# Mutating a minibinder against a Rotaria poly [ADP-ribose] polymerase

The target is poly [ADP-ribose] polymerase from Rotaria sp. Silwood1, possibly just one domain of it: MSQLHVLDQQTDEFRNVASYFTDNRCQIIRVERIENEMWHNIYKKEKKTIDERLYSNSTDRVLFHGCLRPASEEILQRGFDKRIIGIHGTDYGDGFYFSTDPMRSHMYALPDLSRWGERTMLVCHVITGKTCHAHSMIEPHGIQYDSVTDGSEIYVVSSNRQIIPNYRVTYKYIS

The starting design is a 66-residue minibinder: MELPVFSDMISAAIELEKGKAYVVLNVETGKVFTIYEHVLESELNEEERRQVEEGKRVVREEFAAQ

A model of the two together, with the target as the first chain:
């Protein structure tokens, strides 16, 4: 079970997370740090495996996942699971979709009508590893890829071991 | 079908046998996409696929009416 810690708005940790949201129409309501030792250990092991295979110091990055608040509650309890998480239609197939910019993921953060239209964004570390460029499709047979990208802003991974959610950001989008 | 409208998006929720689909239109771009909950797109039967396509039509019509 994940533990949640609501961050004080006057801390550097809060400000660092809030700084990912550069659009001034985003009003940050709350930032919760997500703590789960088991997920951290699983992620560390997977990262070591992928980093070693790729002869790299680090093949992960901070990425964003917008979702419905009930979906975020399921993720916090059970981790990422294809049946819980919205899969973006037909673009890059089944998998867990992330973006490099919260505003790119904003459209997936559907407003929660039971909570005054609040939106939910997960801030995650994601092991993108060796990335296949989706629109190229010129990738050699037999090469193991850890993620698919659109070339700029979207990454898709297929394993929940590649993902650790670090923060849940609750915000409103003010027009 | 319920069509919540916000300044940035129009959405329609669709009940499916195994889960839900959310059809979303981005008001700035006019782009429409679908989010699935508790079900994979590949698991939809033909009737469910028709319901999702109907949802896309409905959000597009709502957008055009604005």
């Amino acid at each position: 079970m994940s533990q949640l810690h609501v961050l004080d708005q006057q801390t550097d940790e809060f400000r660092n997370v809030a700084s990912y949201f550069t659009d001034n129409r985003c009003q940050i309501i709350r930032v919760e740090r997500i703590e789960n030792e088991m997920w951290h250990n699983i992620y560390k092991k997977e990262k070591k495996t992928i980093d070693e295979r790729l002869y790299s110091n680090s093949t992960d990055r901070v990425l964003f996942h917008g979702c419905l608040r009930p979906a975020s509650e399921e993720i916090l309890q059970r981790g990422f699971d294809k049946r819980i998480i919205g899969i973006h239609g037909t673009d890059y197939g089944d998998g867990f979709y992330f973006s490099t910019d919260p505003m790119r993921s904003h459209m997936y953060a559907l407003p929660d009508l039971s909570r005054w239209g609040e939106r939910t964004m997960l801030v995650c570390h994601v092991i993108t590893g060796k990335t296949c460029h989706a629109h190229s499709m010129i990738e050699p047979h037999g090469i193991q890829y850890d993620s698919v990208t659109d070339g700029s802003e979207i990454y898709v991974v297929s394993s929940n071991r590649q993902i650790i959610p670090n923060y849940r950001v609750t915000y409103k989008y003010i027009s | 079908m319920e069509l919540p409208v916000f300044s940035d998006m129009i959405s329609a929720a669709i009940e499916l046998e195994k889960g839900k689909a959310y059809v979303v239109l981005n008001v700035e771009t006019g782009k429409v996409f679908t989010i699935y909950e508790h079900v994979l797109e590949s698991e939809l039967n033909e009737e469910e696929r028709r319901q999702v396509e109907e949802g896309k039509r409905v959000v597009r019509e709502e957008f055009a009416a604005q």

The site has two neighboring parts. One is a largely hydrophobic stretch of the target, M107, Y108, L110, P111 and L113, with H106, R119 and Y173 alongside. The other includes target L68, A71, E74 and the segment from K82 to I87. The binder lays side chains from its strands across this surface, while its fourth strand and the following loop make backbone hydrogen bonds with the target.

All structures and outcomes here are computed rather than measured, so every statement about binding is a prediction from a modelled interface. Each step is compared with the parent, meaning the best design so far.

## Step 1: S to I at position 11

Predicted binding is stronger with isoleucine, and this design becomes the parent. The serine, on the binder's second strand, has no lasting contact with the target, whereas I11 rests against target P111. Binder M9 gives up its own contact with P111, and binder H38 loses target I84. The likely gain is that a branched hydrocarbon covers the proline ring better than a small hydroxyl group can.

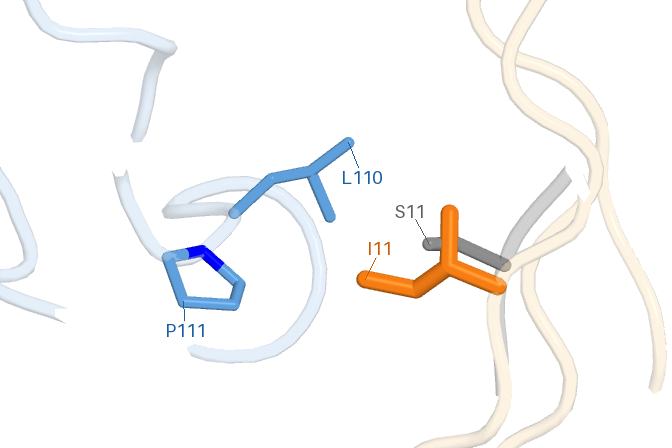
S to I at position 11, with the old side chain in gray, the new one in orange and target L110 and P111 in blue. Dashes in these pictures mark polar contacts in a single prediction; a bond that most other predictions lack is treated as absent in the text.

## Step 2: D to P at position 8, E to F at position 28, F to Y at position 33

The calculation strongly disfavors this combination, so the parent stays. In the parent, binder loop residue D8 hydrogen-bonds to target H106, forms a salt bridge with R119 and lies against Y173. Binder E28 pairs with target R25, and binder F33 covers target M107 and Y108. The variant cannot be placed reliably on the target. Removing both acids could be costly, but no single mutation can be blamed from this step.

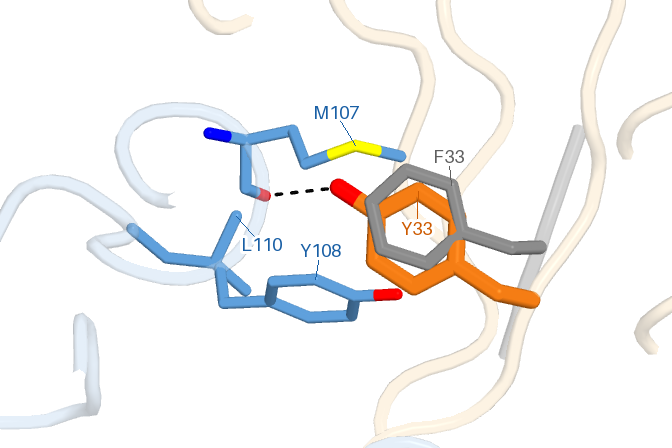
F to Y at position 33, shown with target M107, Y108 and L110.

## Step 3: F to D at position 6

Predicted affinity falls sharply, and the mutation is dropped. F6, on the binder's first strand, lies across target P111 and L113. Aspartate still reaches P111 and gains a salt bridge with target R119, but it loses L113, and binder N26 comes away from target M107. The new charge pair apparently cannot repay the loss of an aromatic ring on a nonpolar patch.

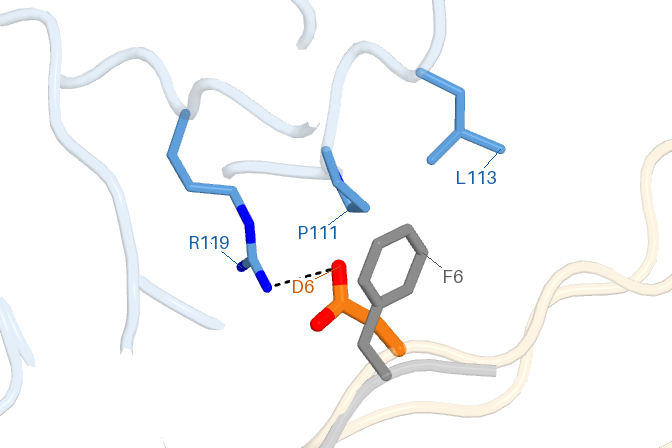
F to D at position 6, beside target P111, L113 and R119.

## Step 4: S to K at position 42

This variant is expected to be a much weaker binder and is not kept. S42 sits in a binder loop without any persistent target contact, and the lysine version has no trustworthy bound arrangement. The contacts do not explain this result.

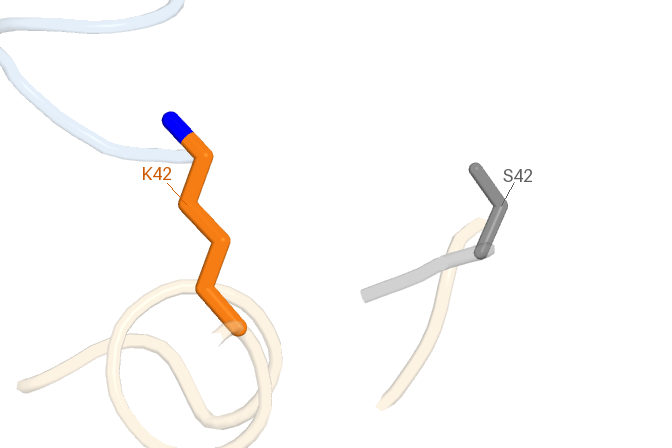
S to K at position 42, with the variant overlaid on the parent's pose and no target residue near enough to draw.

## Step 5: E to Y at position 37

The modelled interaction gets stronger, and Y37 joins I11 in the parent. The glutamate, on the binder's fourth strand, holds a negative charge close to target E74. Tyrosine removes that charge and settles against target L68 and A71. Relief of repulsion and added hydrophobic contact probably both help, though this mutation cannot separate them.

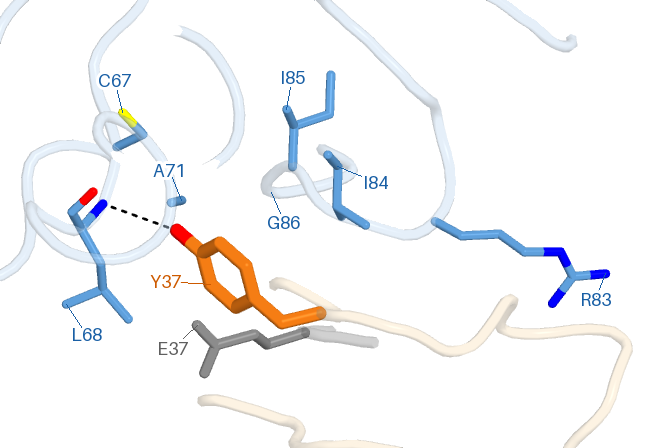
E to Y at position 37, among target residues including L68, A71, R83 and I84.

## Step 6: I to W at position 11

With tryptophan, predicted binding is far weaker, so I11 stays. The parent's isoleucine meets target P111, while the variant's placement is too uncertain to read contacts from. An indole may simply be too large for the space between the binder strand and the target loop.

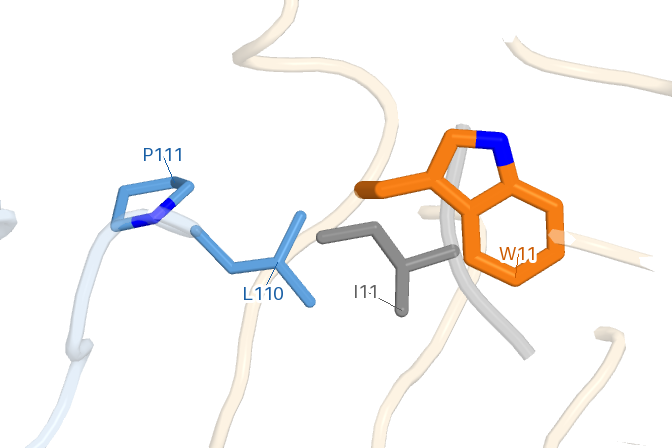
I to W at position 11, next to target L110 and P111.

## Step 7: Y to T at position 22, F to R at position 33, Y to T at position 36

Predicted affinity falls, and none of these mutations is carried forward. On the binder's third strand, Y22 spans target L68 and L110, but threonine reaches only L110. Binder R33 keeps phenylalanine's contact with target Y108 and adds a hydrogen bond to it, yet loses M107. Either side chain at position 36 only grazes the target around G86.

Elsewhere, binder M9 trades target L110 for P111, binder L40 gains target I87, and binder S7 loses its hydrogen bond to target S175. Thinner hydrophobic coverage is a plausible cause, although each mutation's share is unknown.

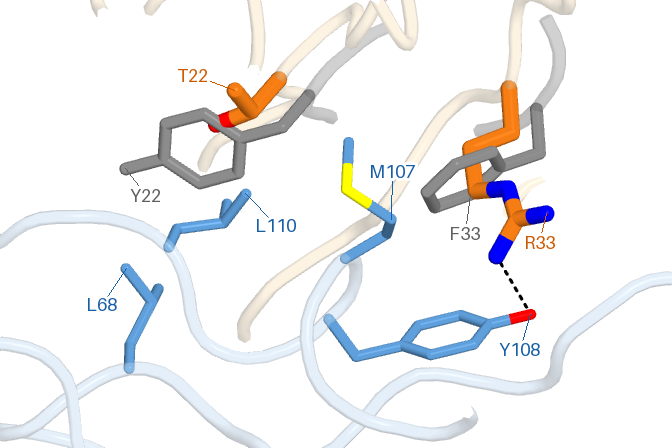
F to R at position 33 and Y to T at position 22, with target L68, M107, Y108 and L110.

## Step 8: I to Q at position 11

Glutamine is heavily disfavored by the calculation, leaving the parent as it is. No dependable complex emerges for this variant. By inference, an amide suits isoleucine's place on target P111 poorly, since a proline ring offers no hydrogen bond to replace those the amide makes with water.

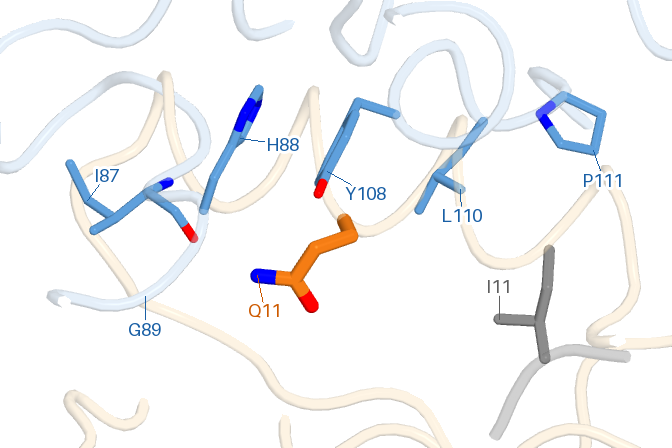
I to Q at position 11, overlaid on the parent's pose, with target residues including Y108, L110 and P111.

## Step 9: Y to R at position 36

The modelled interaction gets much weaker, and the parent keeps Y36. This binder residue hydrogen-bonds through its backbone to target G86, while its ring only brushes I85, G86 and I87. Arginine could in principle make the same backbone bond, yet the model cannot settle on how the variant binds. These light contacts leave the size of the loss unexplained.

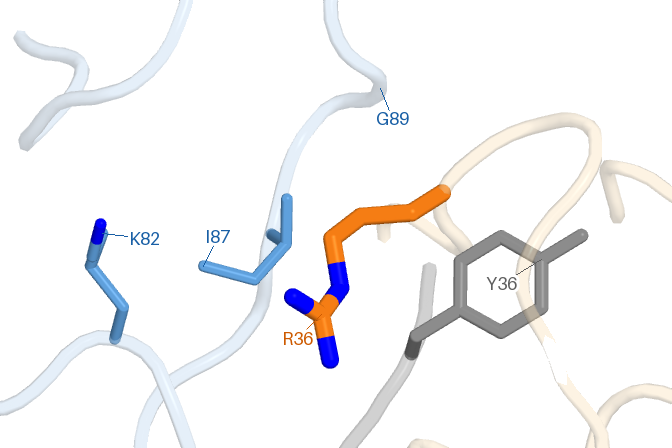
Y to R at position 36, superimposed on the parent's pose near target K82, I87 and G89.

## Step 10: T to V at position 34, Y to S at position 37, H to Y at position 38

Together these give far weaker predicted binding, and the variant is discarded. In the parent, T34 only skims target I87, H88 and G89, and Y37 sits against target L68 and A71. Binder H38 leans on target E74, hydrogen-bonds to it and makes a backbone bond with target R83. The variant's geometry is uncertain. Losing the ring at 37 or the imidazole at 38 could matter, but neither change is isolated here.

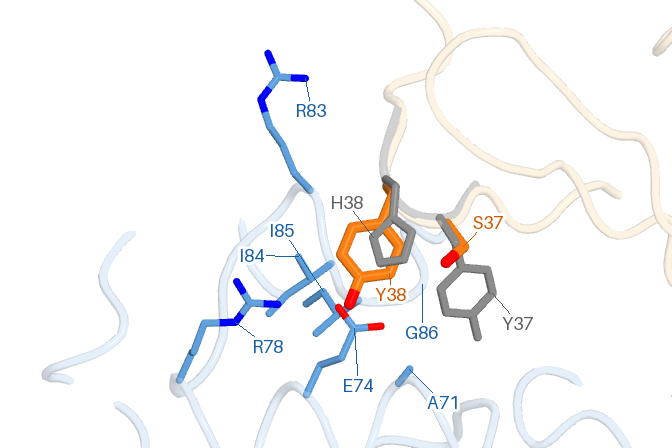
H to Y at position 38 and Y to S at position 37, overlaid on the parent's pose, with target residues including A71, E74, R83 and I84.

## Step 11: D to V at position 8, M to W at position 9, H to Y at position 38

Predicted affinity falls steeply, so the parent is unchanged. With no credible placement for the variant, only the old contacts offer clues. Valine cannot reproduce the polar bonds from binder D8 to target H106 and R119. Tryptophan adds bulk where binder M9 fits against target M107 and L110, and tyrosine changes the group facing target E74. Any of these could contribute.

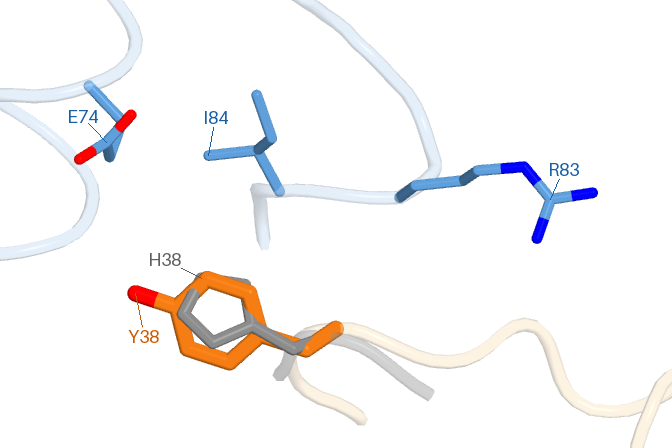
H to Y at position 38, with target E74, R83 and I84.

## Step 12: F to Y at position 33

On its own, this mutation is strongly disfavored by the calculation, and F33 stays. The only addition is a hydroxyl on the ring that covers target M107 and Y108. The resulting complex is too doubtful to interpret, but the rigid ring may hold that hydroxyl where it lacks room or a partner, a problem the flexible arginine of step 7 could avoid. This mutation could be enough to account for step 2, though that does not clear the other two.

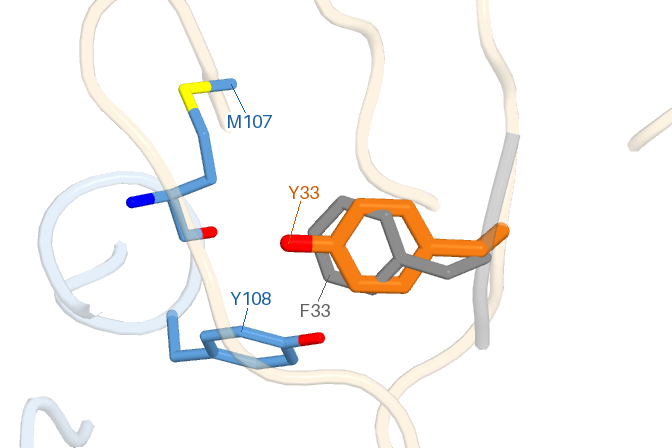
F to Y at position 33, laid over the parent's pose beside target M107 and Y108.

## Step 13: L to E at position 25

Predicted binding is about the same, and the parent retains leucine. On the binder's third strand, either residue makes only glancing contact with target M107, which may be why the new charge matters little. Binder L40 also loses its contact with target R83, at no evident cost.

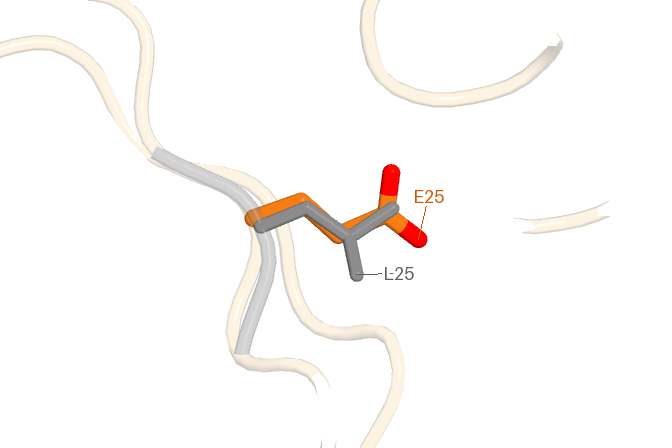
L to E at position 25, with no target residue close enough to be shown.

## Step 14: P to S at position 4, E to A at position 28, T to V at position 34

The calculation favors this set, and all three mutations enter the parent. On the binder's first strand, P4 rests on target L113, which serine hardly reaches. Alanine at 28 gives up the salt bridge to target R25, and valine at 34, like threonine, stays at the fringe of the interface near target I87. The one contact gained is between binder I11 and target L110.

Since the mutated residues mostly lose contacts, they do not directly explain the result. The binder may sit a little differently on the hydrophobic stretch, but no individual mutation can take the credit.

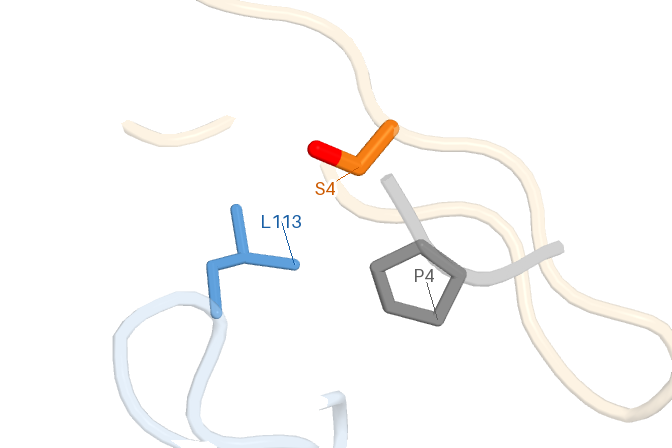
P to S at position 4 near target L113, with the old binder overlaid on the new pose.

## Step 15: L to R at position 40

Predicted affinity holds roughly level, so arginine is not adopted. L40, in the loop after the binder's fourth strand, lies against target K82 and R83, while arginine makes no stable contact. That suggests the leucine contributes little, and the arginine may be free to point away from these positive neighbors.

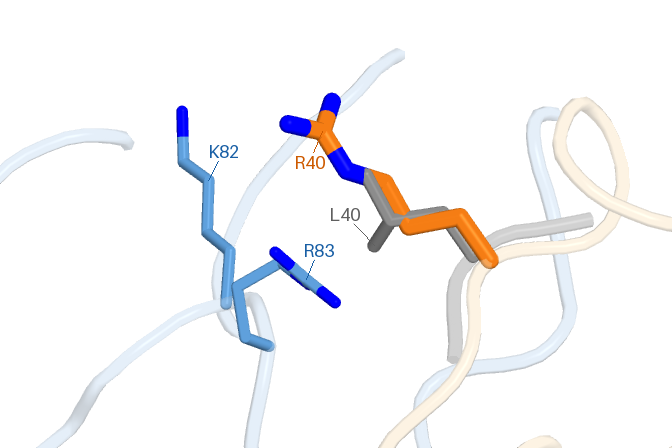
L to R at position 40, with target K82 and R83.

## Step 16: L to S at position 40

The modelled interaction is essentially unchanged, and L40 remains. Serine also lets go of target K82 and R83. The backbone bond from binder Y36 to target G86 disappears too, as does a salt bridge from binder E43 to target R83. This edge of the interface seems able to absorb some loosening.

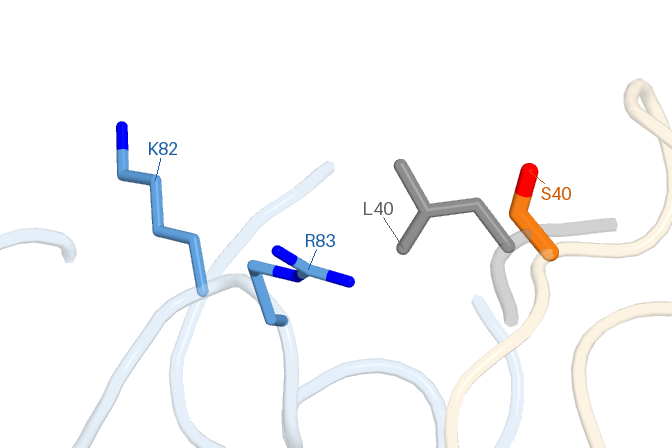
L to S at position 40, beside target K82 and R83.

## Step 17: I to N at position 11

The asparagine variant is expected to be a far weaker binder and is set aside. Binder I11 now contacts both target L110 and P111, and replacing it leaves no convincing model of the complex. Asparagine is close to isoleucine in size, so polarity or its lower preference for strands is a likelier cause than bulk.

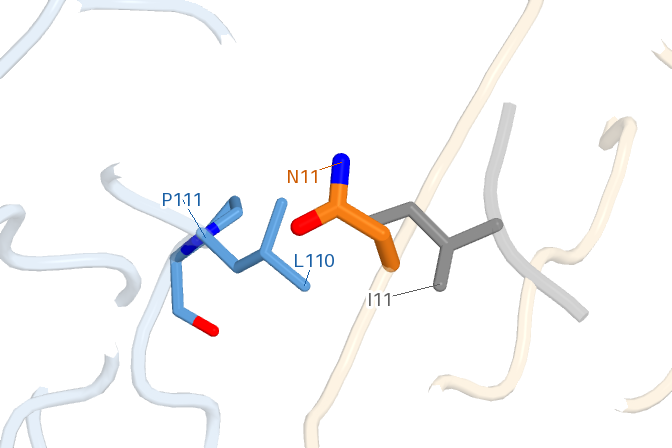
I to N at position 11, superimposed on the parent's pose with target L110 and P111.

## Step 18: I to V at position 11

Valine leaves predicted binding about where it is, and the parent keeps isoleucine. The shorter side chain holds on to target L110 but no longer reaches P111. Taken together, the variants suggest that position 11 prefers a compact, branched hydrophobic residue. Serine offers little surface, the amides bring larger polar groups to a nonpolar patch, and tryptophan is probably too big.

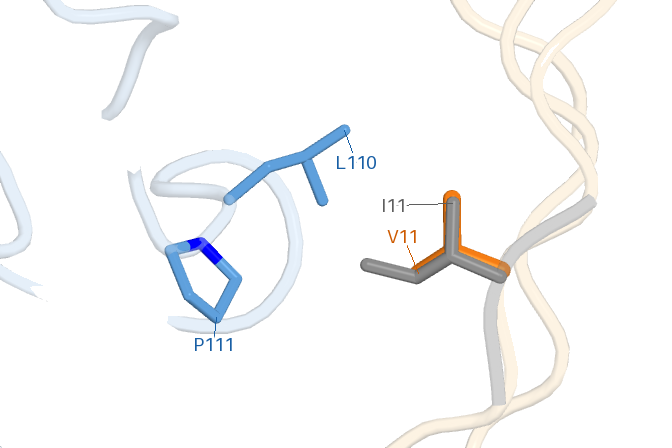
I to V at position 11, with target L110 and P111.

## The final design

The best design overall is the one from step 14: MELSVFSDMIIAAIELEKGKAYVVLNVATGKVFVIYYHVLESELNEEERRQVEEGKRVVREEFAAQ

It carries P to S at position 4, S to I at position 11, E to A at position 28, T to V at position 34 and E to Y at position 37. Its predicted binding is far stronger than that of the start, and its interface is modelled with confidence. In this complex, binder Y37 contacts target P70, E74 and I84 as well as L68 and A71, and it hydrogen-bonds to E74.

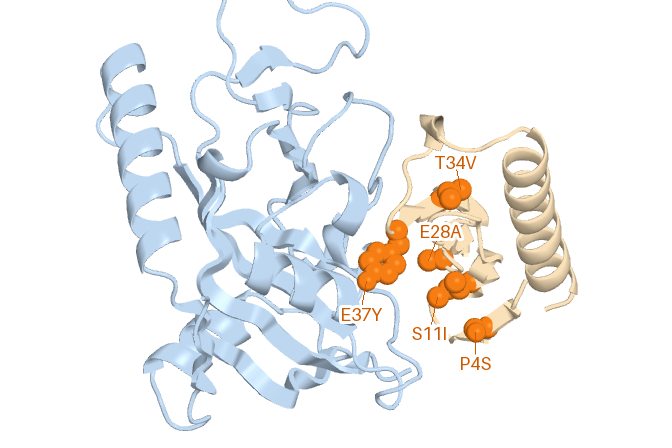
The whole final complex, with the target in pale blue, the binder in pale orange and the side chains that differ from the start as orange spheres.

## What this target wants from a binder

The predictions favor well-fitted hydrophobic coverage of the target from M107 to L113. On the binder, that means phenylalanine at 6 against target P111 and L113, isoleucine or valine at 11 by target L110, and phenylalanine at 33 against target M107 and Y108. Binder M9, Y22, V24, N26 and I35 complete this surface, though none is tested alone.

Near target L68, A71 and E74, the calculation prefers tyrosine to glutamate at binder position 37. The favored designs also retain binder D8, facing target H106 and R119, and binder H38, facing target E74, although the evidence for both comes only from combined mutations. Binder positions 25 and 40 tolerate the substitutions tried, and the final design does without the salt bridge from position 28.

The predictions argue against aspartate at binder position 6, an amide or tryptophan at 11, and tyrosine at 33. They also disfavor arginine at 36 and lysine at 42, so a side chain with little target contact is not necessarily free to change.